How does a binder grip a surface where oily isoleucine side chains lie among charged aspartates and lysines? It has to cover the nonpolar patches without leaving polar groups buried and unpaired. Here the target is a bacterial 3'-5' exonuclease domain-containing protein, and the binder is a nanobody. All structures and binding effects described are computed predictions, not laboratory measurements.

Target sequence: MVLDKNKLSKTEINSLPLRYYNGPIHIIQTAGQAKEACAILIKEKVLGFDTETRPAFNKGQSYLPSLLQMAGEKVVYLFQLSNCGLTDSIINLLSNDDIIKSGVAINQDLIELQQILNFDPAGFIDLGDIARSKGLPHHGLRGLGAYLLNFRISKSSNTSNWSANQLTKKQIKYAATDAWLGRELYLKYIQINVI

Starting nanobody: QVQLQESGGGLVQAGGSLRLSCAASGSLDRYLIMGWYRQAPGKQRELLASIVRGGRTYYADSVKDRFTISRDNAKNTVYLQINSLKPEDTAVYYCNSLARRGAIATGSYWGQGTQVTVSS

Residues are numbered sequentially along each chain, not by an antibody scheme. Each variant is compared with the working design, the best one so far.

## Variant 1

What does changing the binder's Thr106 to Arg, in CDR3, do?

Result: Predicted binding is improved. Threonine only rests against the target's Asp129. Arginine keeps that contact and adds a salt bridge to it, a hydrogen bond to target Asn107 and a backbone hydrogen bond with target Ile130. These gains probably outweigh the lost contact between binder Ile33 and target Ile100. Arg106 joins the working design.

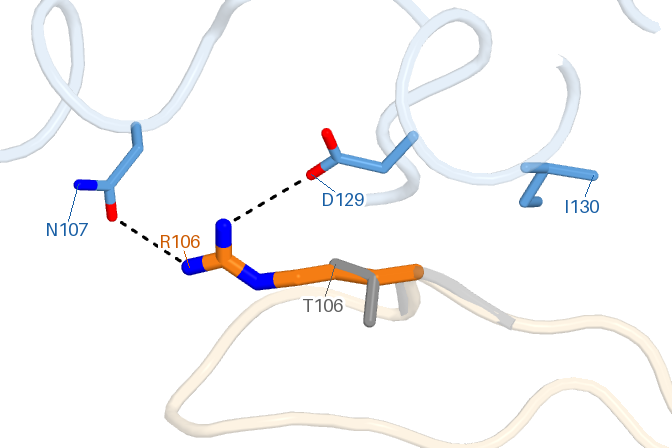
Thr106 to Arg, with the old side chain gray, the new one orange, and target residues Asn107, Asp129 and Ile130 blue. In every panel, a dashed line is a polar contact in that particular model; the text follows the consensus of the predictions, so the two can differ.

## Variant 2

How does the binder fare with Ser108 to Gly, also in CDR3?

Result: Predicted affinity decreases sharply. Serine hydrogen-bonds to the backbone of target Val194 and lies against the terminal Ile195. Glycine does neither, only grazing target Ser133 and Lys134, and binder Trp110 loses Ile195 too. The small hydroxyl side chain seems to secure the target's tail, and Ser108 stays.

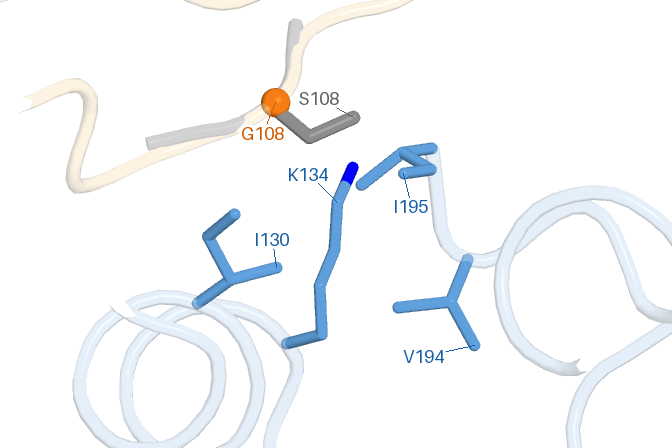
Ser108 to Gly, with target Ile130, Lys134, Val194 and Ile195.

## Variant 3

What follows from Gly54 to Lys in the binder's CDR2?

Result: The change is predicted to impair binding severely. Lysine touches target Asp97 but forms no salt bridge, and glycine's backbone hydrogen bond with that residue disappears. Binder Gly55 and Arg56 also lose their backbone bonds to target Asp98, suggesting that a side chain here disturbs the turn.

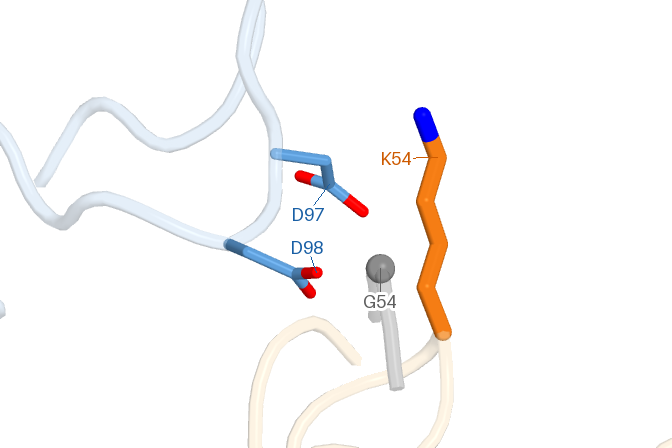
Gly54 to Lys, with target Asp97 and Asp98.

## Variant 4

What is the effect of Ile33 to Val in the binder's CDR1?

Result: Predicted affinity increases. In the working design, isoleucine only brushes target Tyr186. Valine, one carbon smaller, restores contact with target Ile100, and binder Arg56 regains contact with target Lys45. The shorter branch may seat more easily on this nonpolar patch. Val33 is carried forward alongside Arg106.

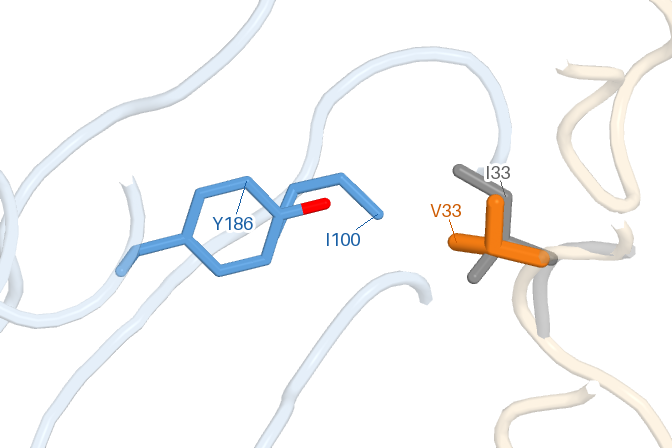
Ile33 to Val, with target Ile100 and Tyr186.

## Variant 5

How does the binder respond to Arg106 to Trp?

Result: Predicted binding is greatly reduced, and no reliable bound arrangement emerges. Tryptophan cannot reproduce arginine's salt bridge to target Asp129, and its rigid ring may be a poor fit beside target Asn107.

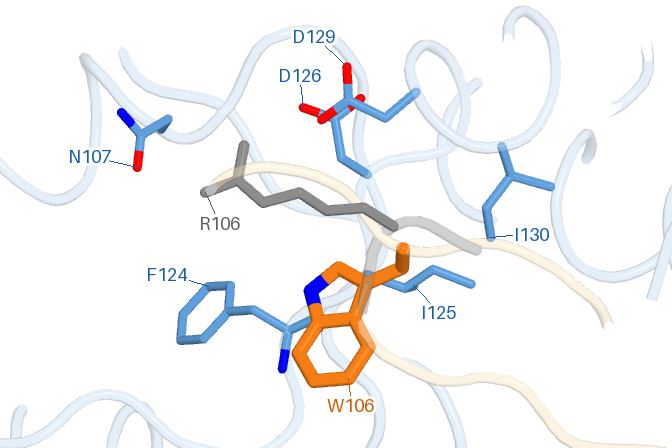
Arg106 to Trp, overlaid on the earlier design's pose, with target Asn107, Asp126, Asp129 and Ile130.

## Variant 6

What happens with Arg56 to Ile in the binder's CDR2?

Result: Predicted affinity decreases steeply, and the complex cannot be modelled with confidence. Arginine lies along target Lys45 and Asp98 and hydrogen-bonds to the backbone of Lys43 and Glu44. Isoleucine's short, nonpolar side chain has no donor for those bonds, a likely cause.

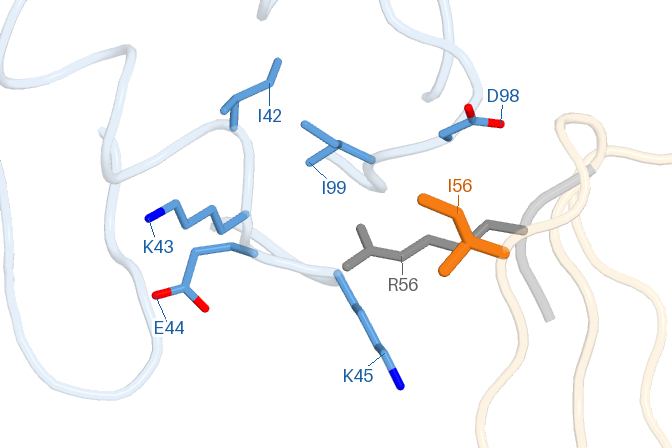
Arg56 to Ile, with target Lys43, Glu44, Lys45 and Asp98.

## Variant 7

What does Ile104 to Phe, in the binder's CDR3, do?

Result: This is predicted to impair binding greatly, leaving the binder's placement uncertain. Isoleucine nestles among the target's Ile106, Asn107, Leu110, Phe124, Ile125 and Asp126. Phenylalanine is also hydrophobic, but its broad, flat ring probably does not match this pocket.

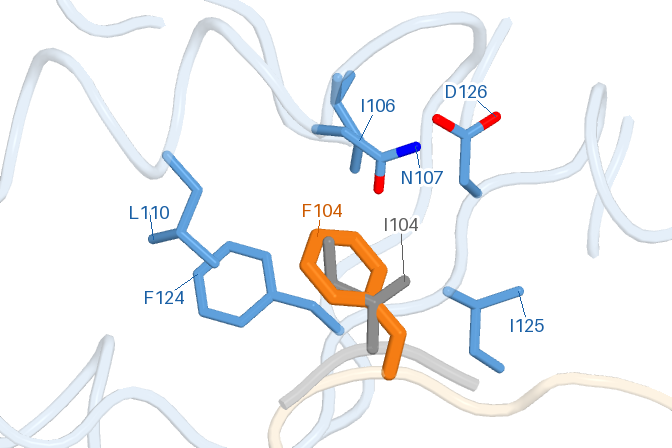
Ile104 to Phe, with target Ile106, Leu110, Phe124 and Ile125.

## Variant 8

How does Gly107 to Arg in CDR3 affect the binder?

Result: Predicted binding is strongly reduced, with no dependable model of the complex. Glycine makes only glancing contact with target Ile130 and Ser133, so lost contacts explain little. A long cationic chain may crowd this helix or be repelled by the target's nearby Arg132 and Lys134.

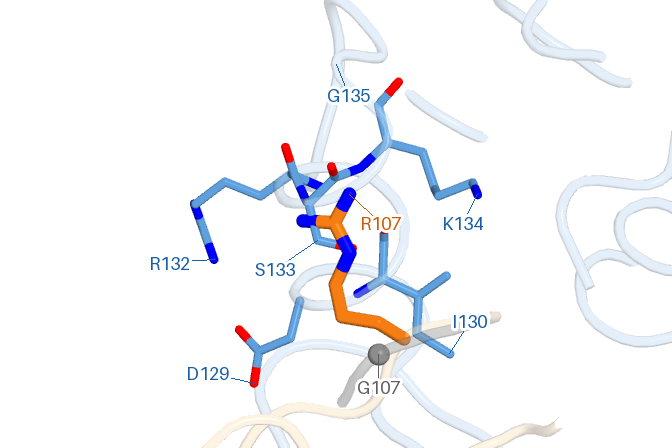
Gly107 to Arg, overlaid on the earlier design's pose, with target Ile130, Arg132, Ser133 and Lys134.

## Variant 9

And the binder's Gly107 to Asn?

Result: Predicted binding is essentially unchanged. Like glycine, asparagine just skims target Ile130 and Ser133. The position apparently accepts a modest neutral side chain but gains nothing from it, so the working design keeps Gly107.

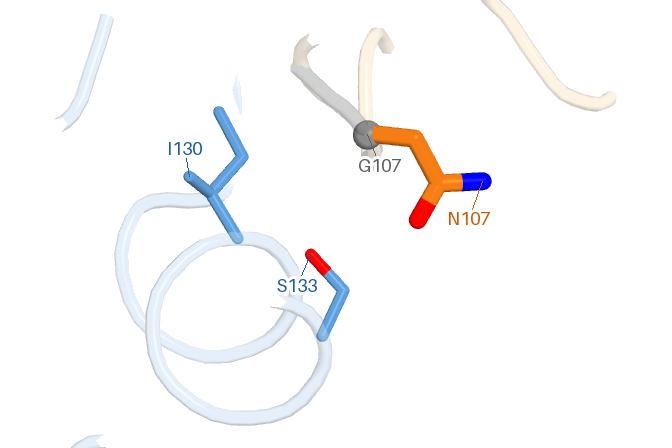
Gly107 to Asn, with target Ile130 and Ser133.

## Variant 10

What comes of changing the binder's Arg56 to Tyr?

Result: Predicted affinity decreases substantially. Tyrosine keeps contact with target Lys45 and the backbone bond to Asp98, but loses the hydrogen bonds to Lys43 and Glu44. Binder Gly54 also loses its bond with target Asp97. Added packing elsewhere, including binder Leu32 and Leu98 against target Ile125, does not compensate. As with isoleucine, the missing guanidinium group seems to matter.

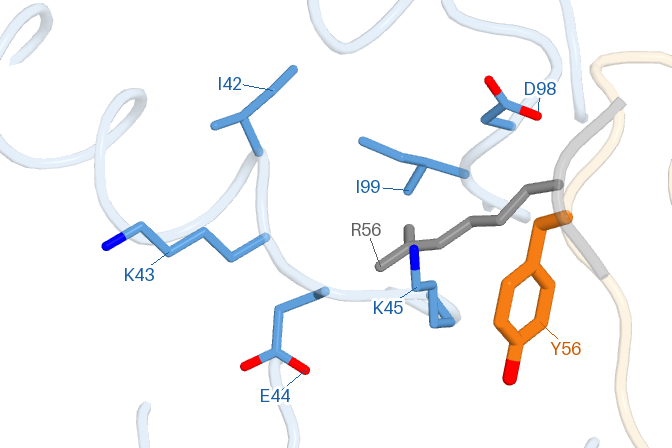
Arg56 to Tyr, with target Lys43, Glu44, Lys45 and Asp98.

## Variant 11

How does the binder do with Gly54 to Arg?

Result: Predicted binding is reduced. Like lysine, arginine touches target Asp97 without a salt bridge, and the turn's backbone bonds to Asp97 and Asp98 are lost. Binder Leu32 also leaves target Ile100. The contacts do not explain why the penalty is milder than lysine's.

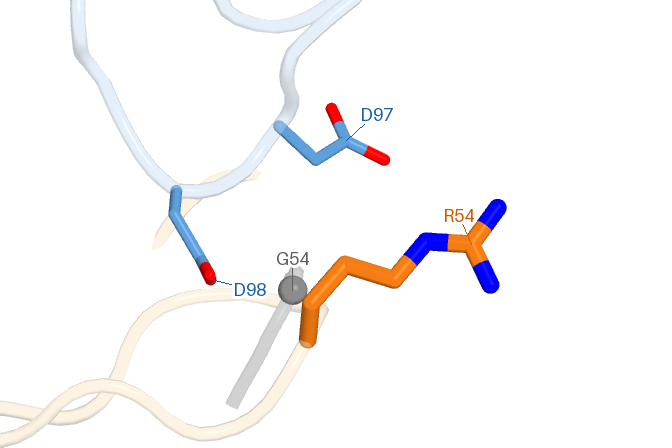
Gly54 to Arg, with target Asp97 and Asp98.

## Variant 12

What about the binder's Gly54 to Ala?

Result: Alanine is predicted to impair binding. It touches target Asp97 and Asp98, and binder Asn96 gains contact with target Ile195, but the backbone bonds from binder positions 54 and 55 vanish. If a methyl group is enough to do this, the turn may need a conformation that favors glycine.

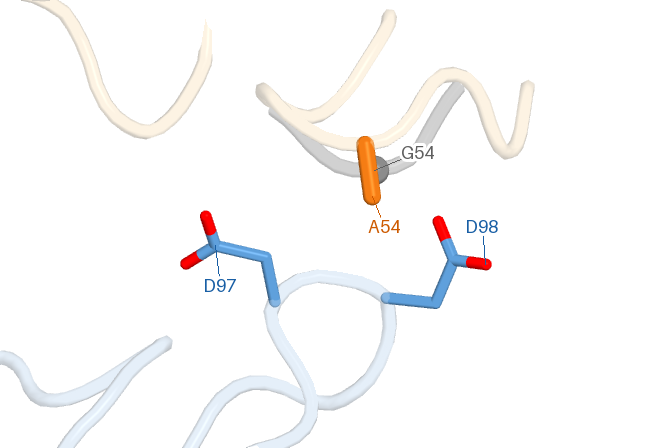
Gly54 to Ala, with target Asp97 and Asp98.

## Variant 13

What is the effect of Val52 to Thr in the binder's CDR2?

Result: Predicted affinity decreases sharply. Valine lies against target Asp98 and Ile100. Threonine, similar in shape, gains a hydrogen bond to Asp98 but gives up Ile100. Backbone bonds from binder Gly54 to target Asp97 and from binder Arg45 to target Asn193 also disappear. The nonpolar contact seems worth more than the new bond.

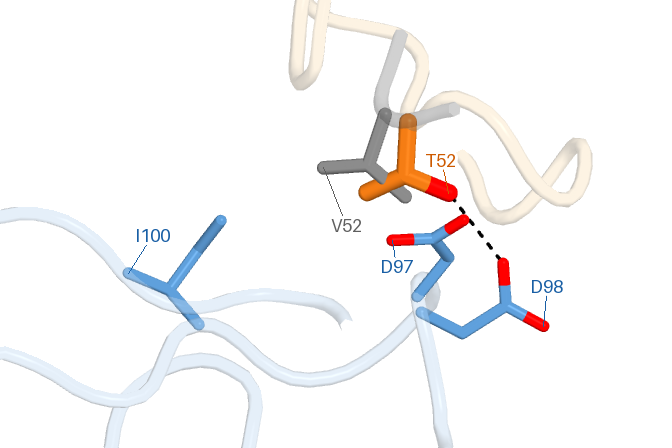
Val52 to Thr, with target Asp97, Asp98 and Ile100.

## Variant 14

How does the binder take Gly54 to Ile?

Result: Predicted binding is heavily reduced. Isoleucine touches target Asp97 and Asp98, but positions 54 and 55 of the binder again lose their backbone bonds. Charged and nonpolar replacements share this loss, which points to backbone geometry as the cause.

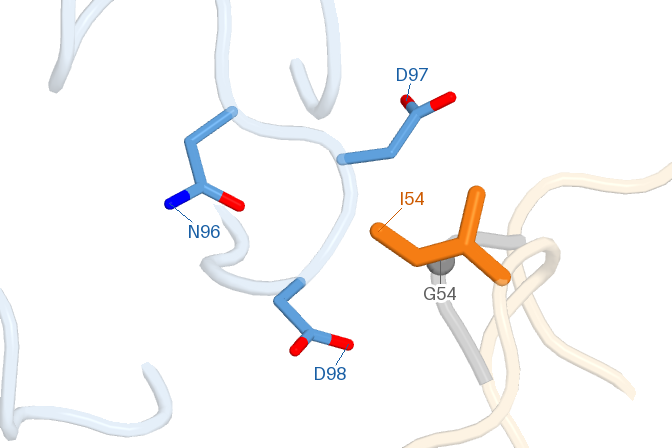
Gly54 to Ile, with target Asn96, Asp97 and Asp98.

## Variant 15

What follows from Ala105 to Gly in the binder's CDR3?

Result: The change is predicted to impair binding severely, and no trustworthy docked structure results. Alanine pairs its backbone with target Phe124 and Asp126 while resting against Ile125. Glycine could make the same bonds in principle, but it lacks the methyl group, and its flexibility may loosen this strand-like pairing.

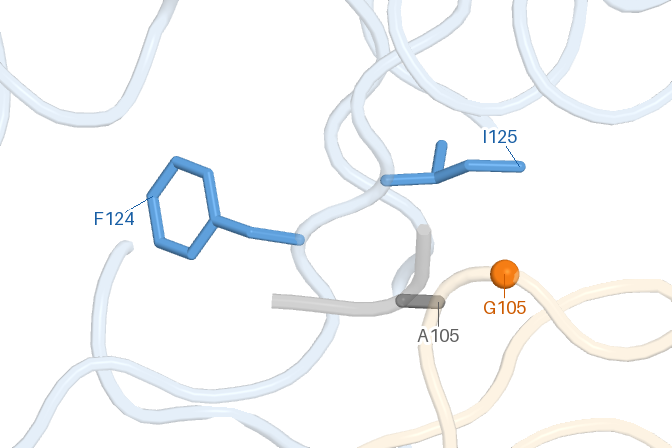
Ala105 to Gly, overlaid on the earlier design's pose, with target Phe124 and Ile125.

## Variant 16

What does the binder's Ile104 to Leu do?

Result: Predicted affinity decreases greatly, and the binding mode becomes uncertain. Leucine has isoleucine's size but branches farther from the backbone. Together with phenylalanine, this suggests that the pocket by target Ile106, Leu110 and Phe124 selects for shape, or that isoleucine's branching helps keep the loop extended.

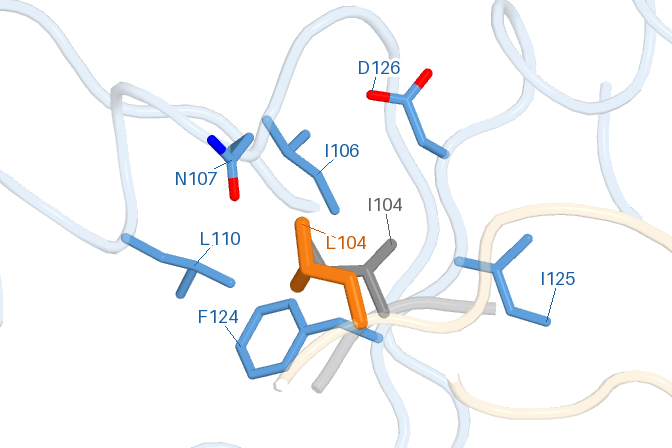
Ile104 to Leu, with target Ile106, Leu110, Phe124 and Ile125.

## What this target wants

The best design overall is variant 4, carrying Thr106 to Arg and Ile33 to Val. Its interface is confidently modelled, and its predicted binding is much improved over the start.

Final nanobody: QVQLQESGGGLVQAGGSLRLSCAASGSLDRYLVMGWYRQAPGKQRELLASIVRGGRTYYADSVKDRFTISRDNAKNTVYLQINSLKPEDTAVYYCNSLARRGAIARGSYWGQGTQVTVSS

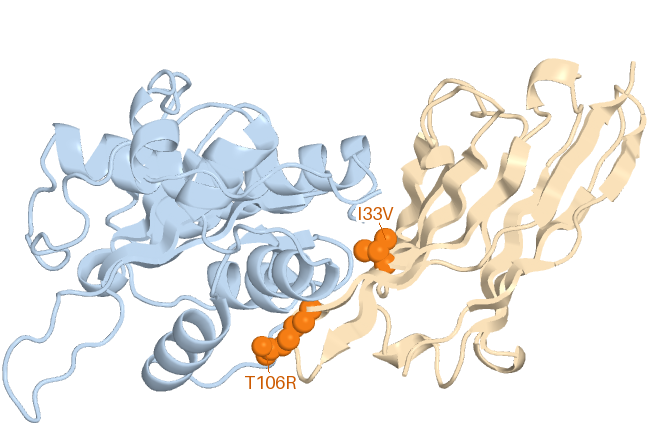
The whole final complex, with the target pale blue, the binder pale orange and the side chains that differ from the start as orange spheres.

In the binder's CDR3, the predictions favor Ile104 in the target's largely hydrophobic pocket, Ala105 paired with its strand, Arg106 reaching its Asp129 and Ser108 holding its tail. Binder position 107 accepts glycine or asparagine.

In CDR1 and CDR2, they favor compact nonpolar valines at 33 and 52 against target Ile100, Gly54 for backbone bonding along the target's acidic loop, and Arg56 for the backbone of target Lys43 and Glu44. The binder's framework residues Tyr37, Arg45 and Trp110 also meet the target's tail, though none is varied here.

The predictions argue against any side chain at binder position 54, a hydroxyl at 52, arginine at 107, glycine at 105 or 108, hydrophobic replacements for Arg56 or Arg106, and even a close substitute for Ile104.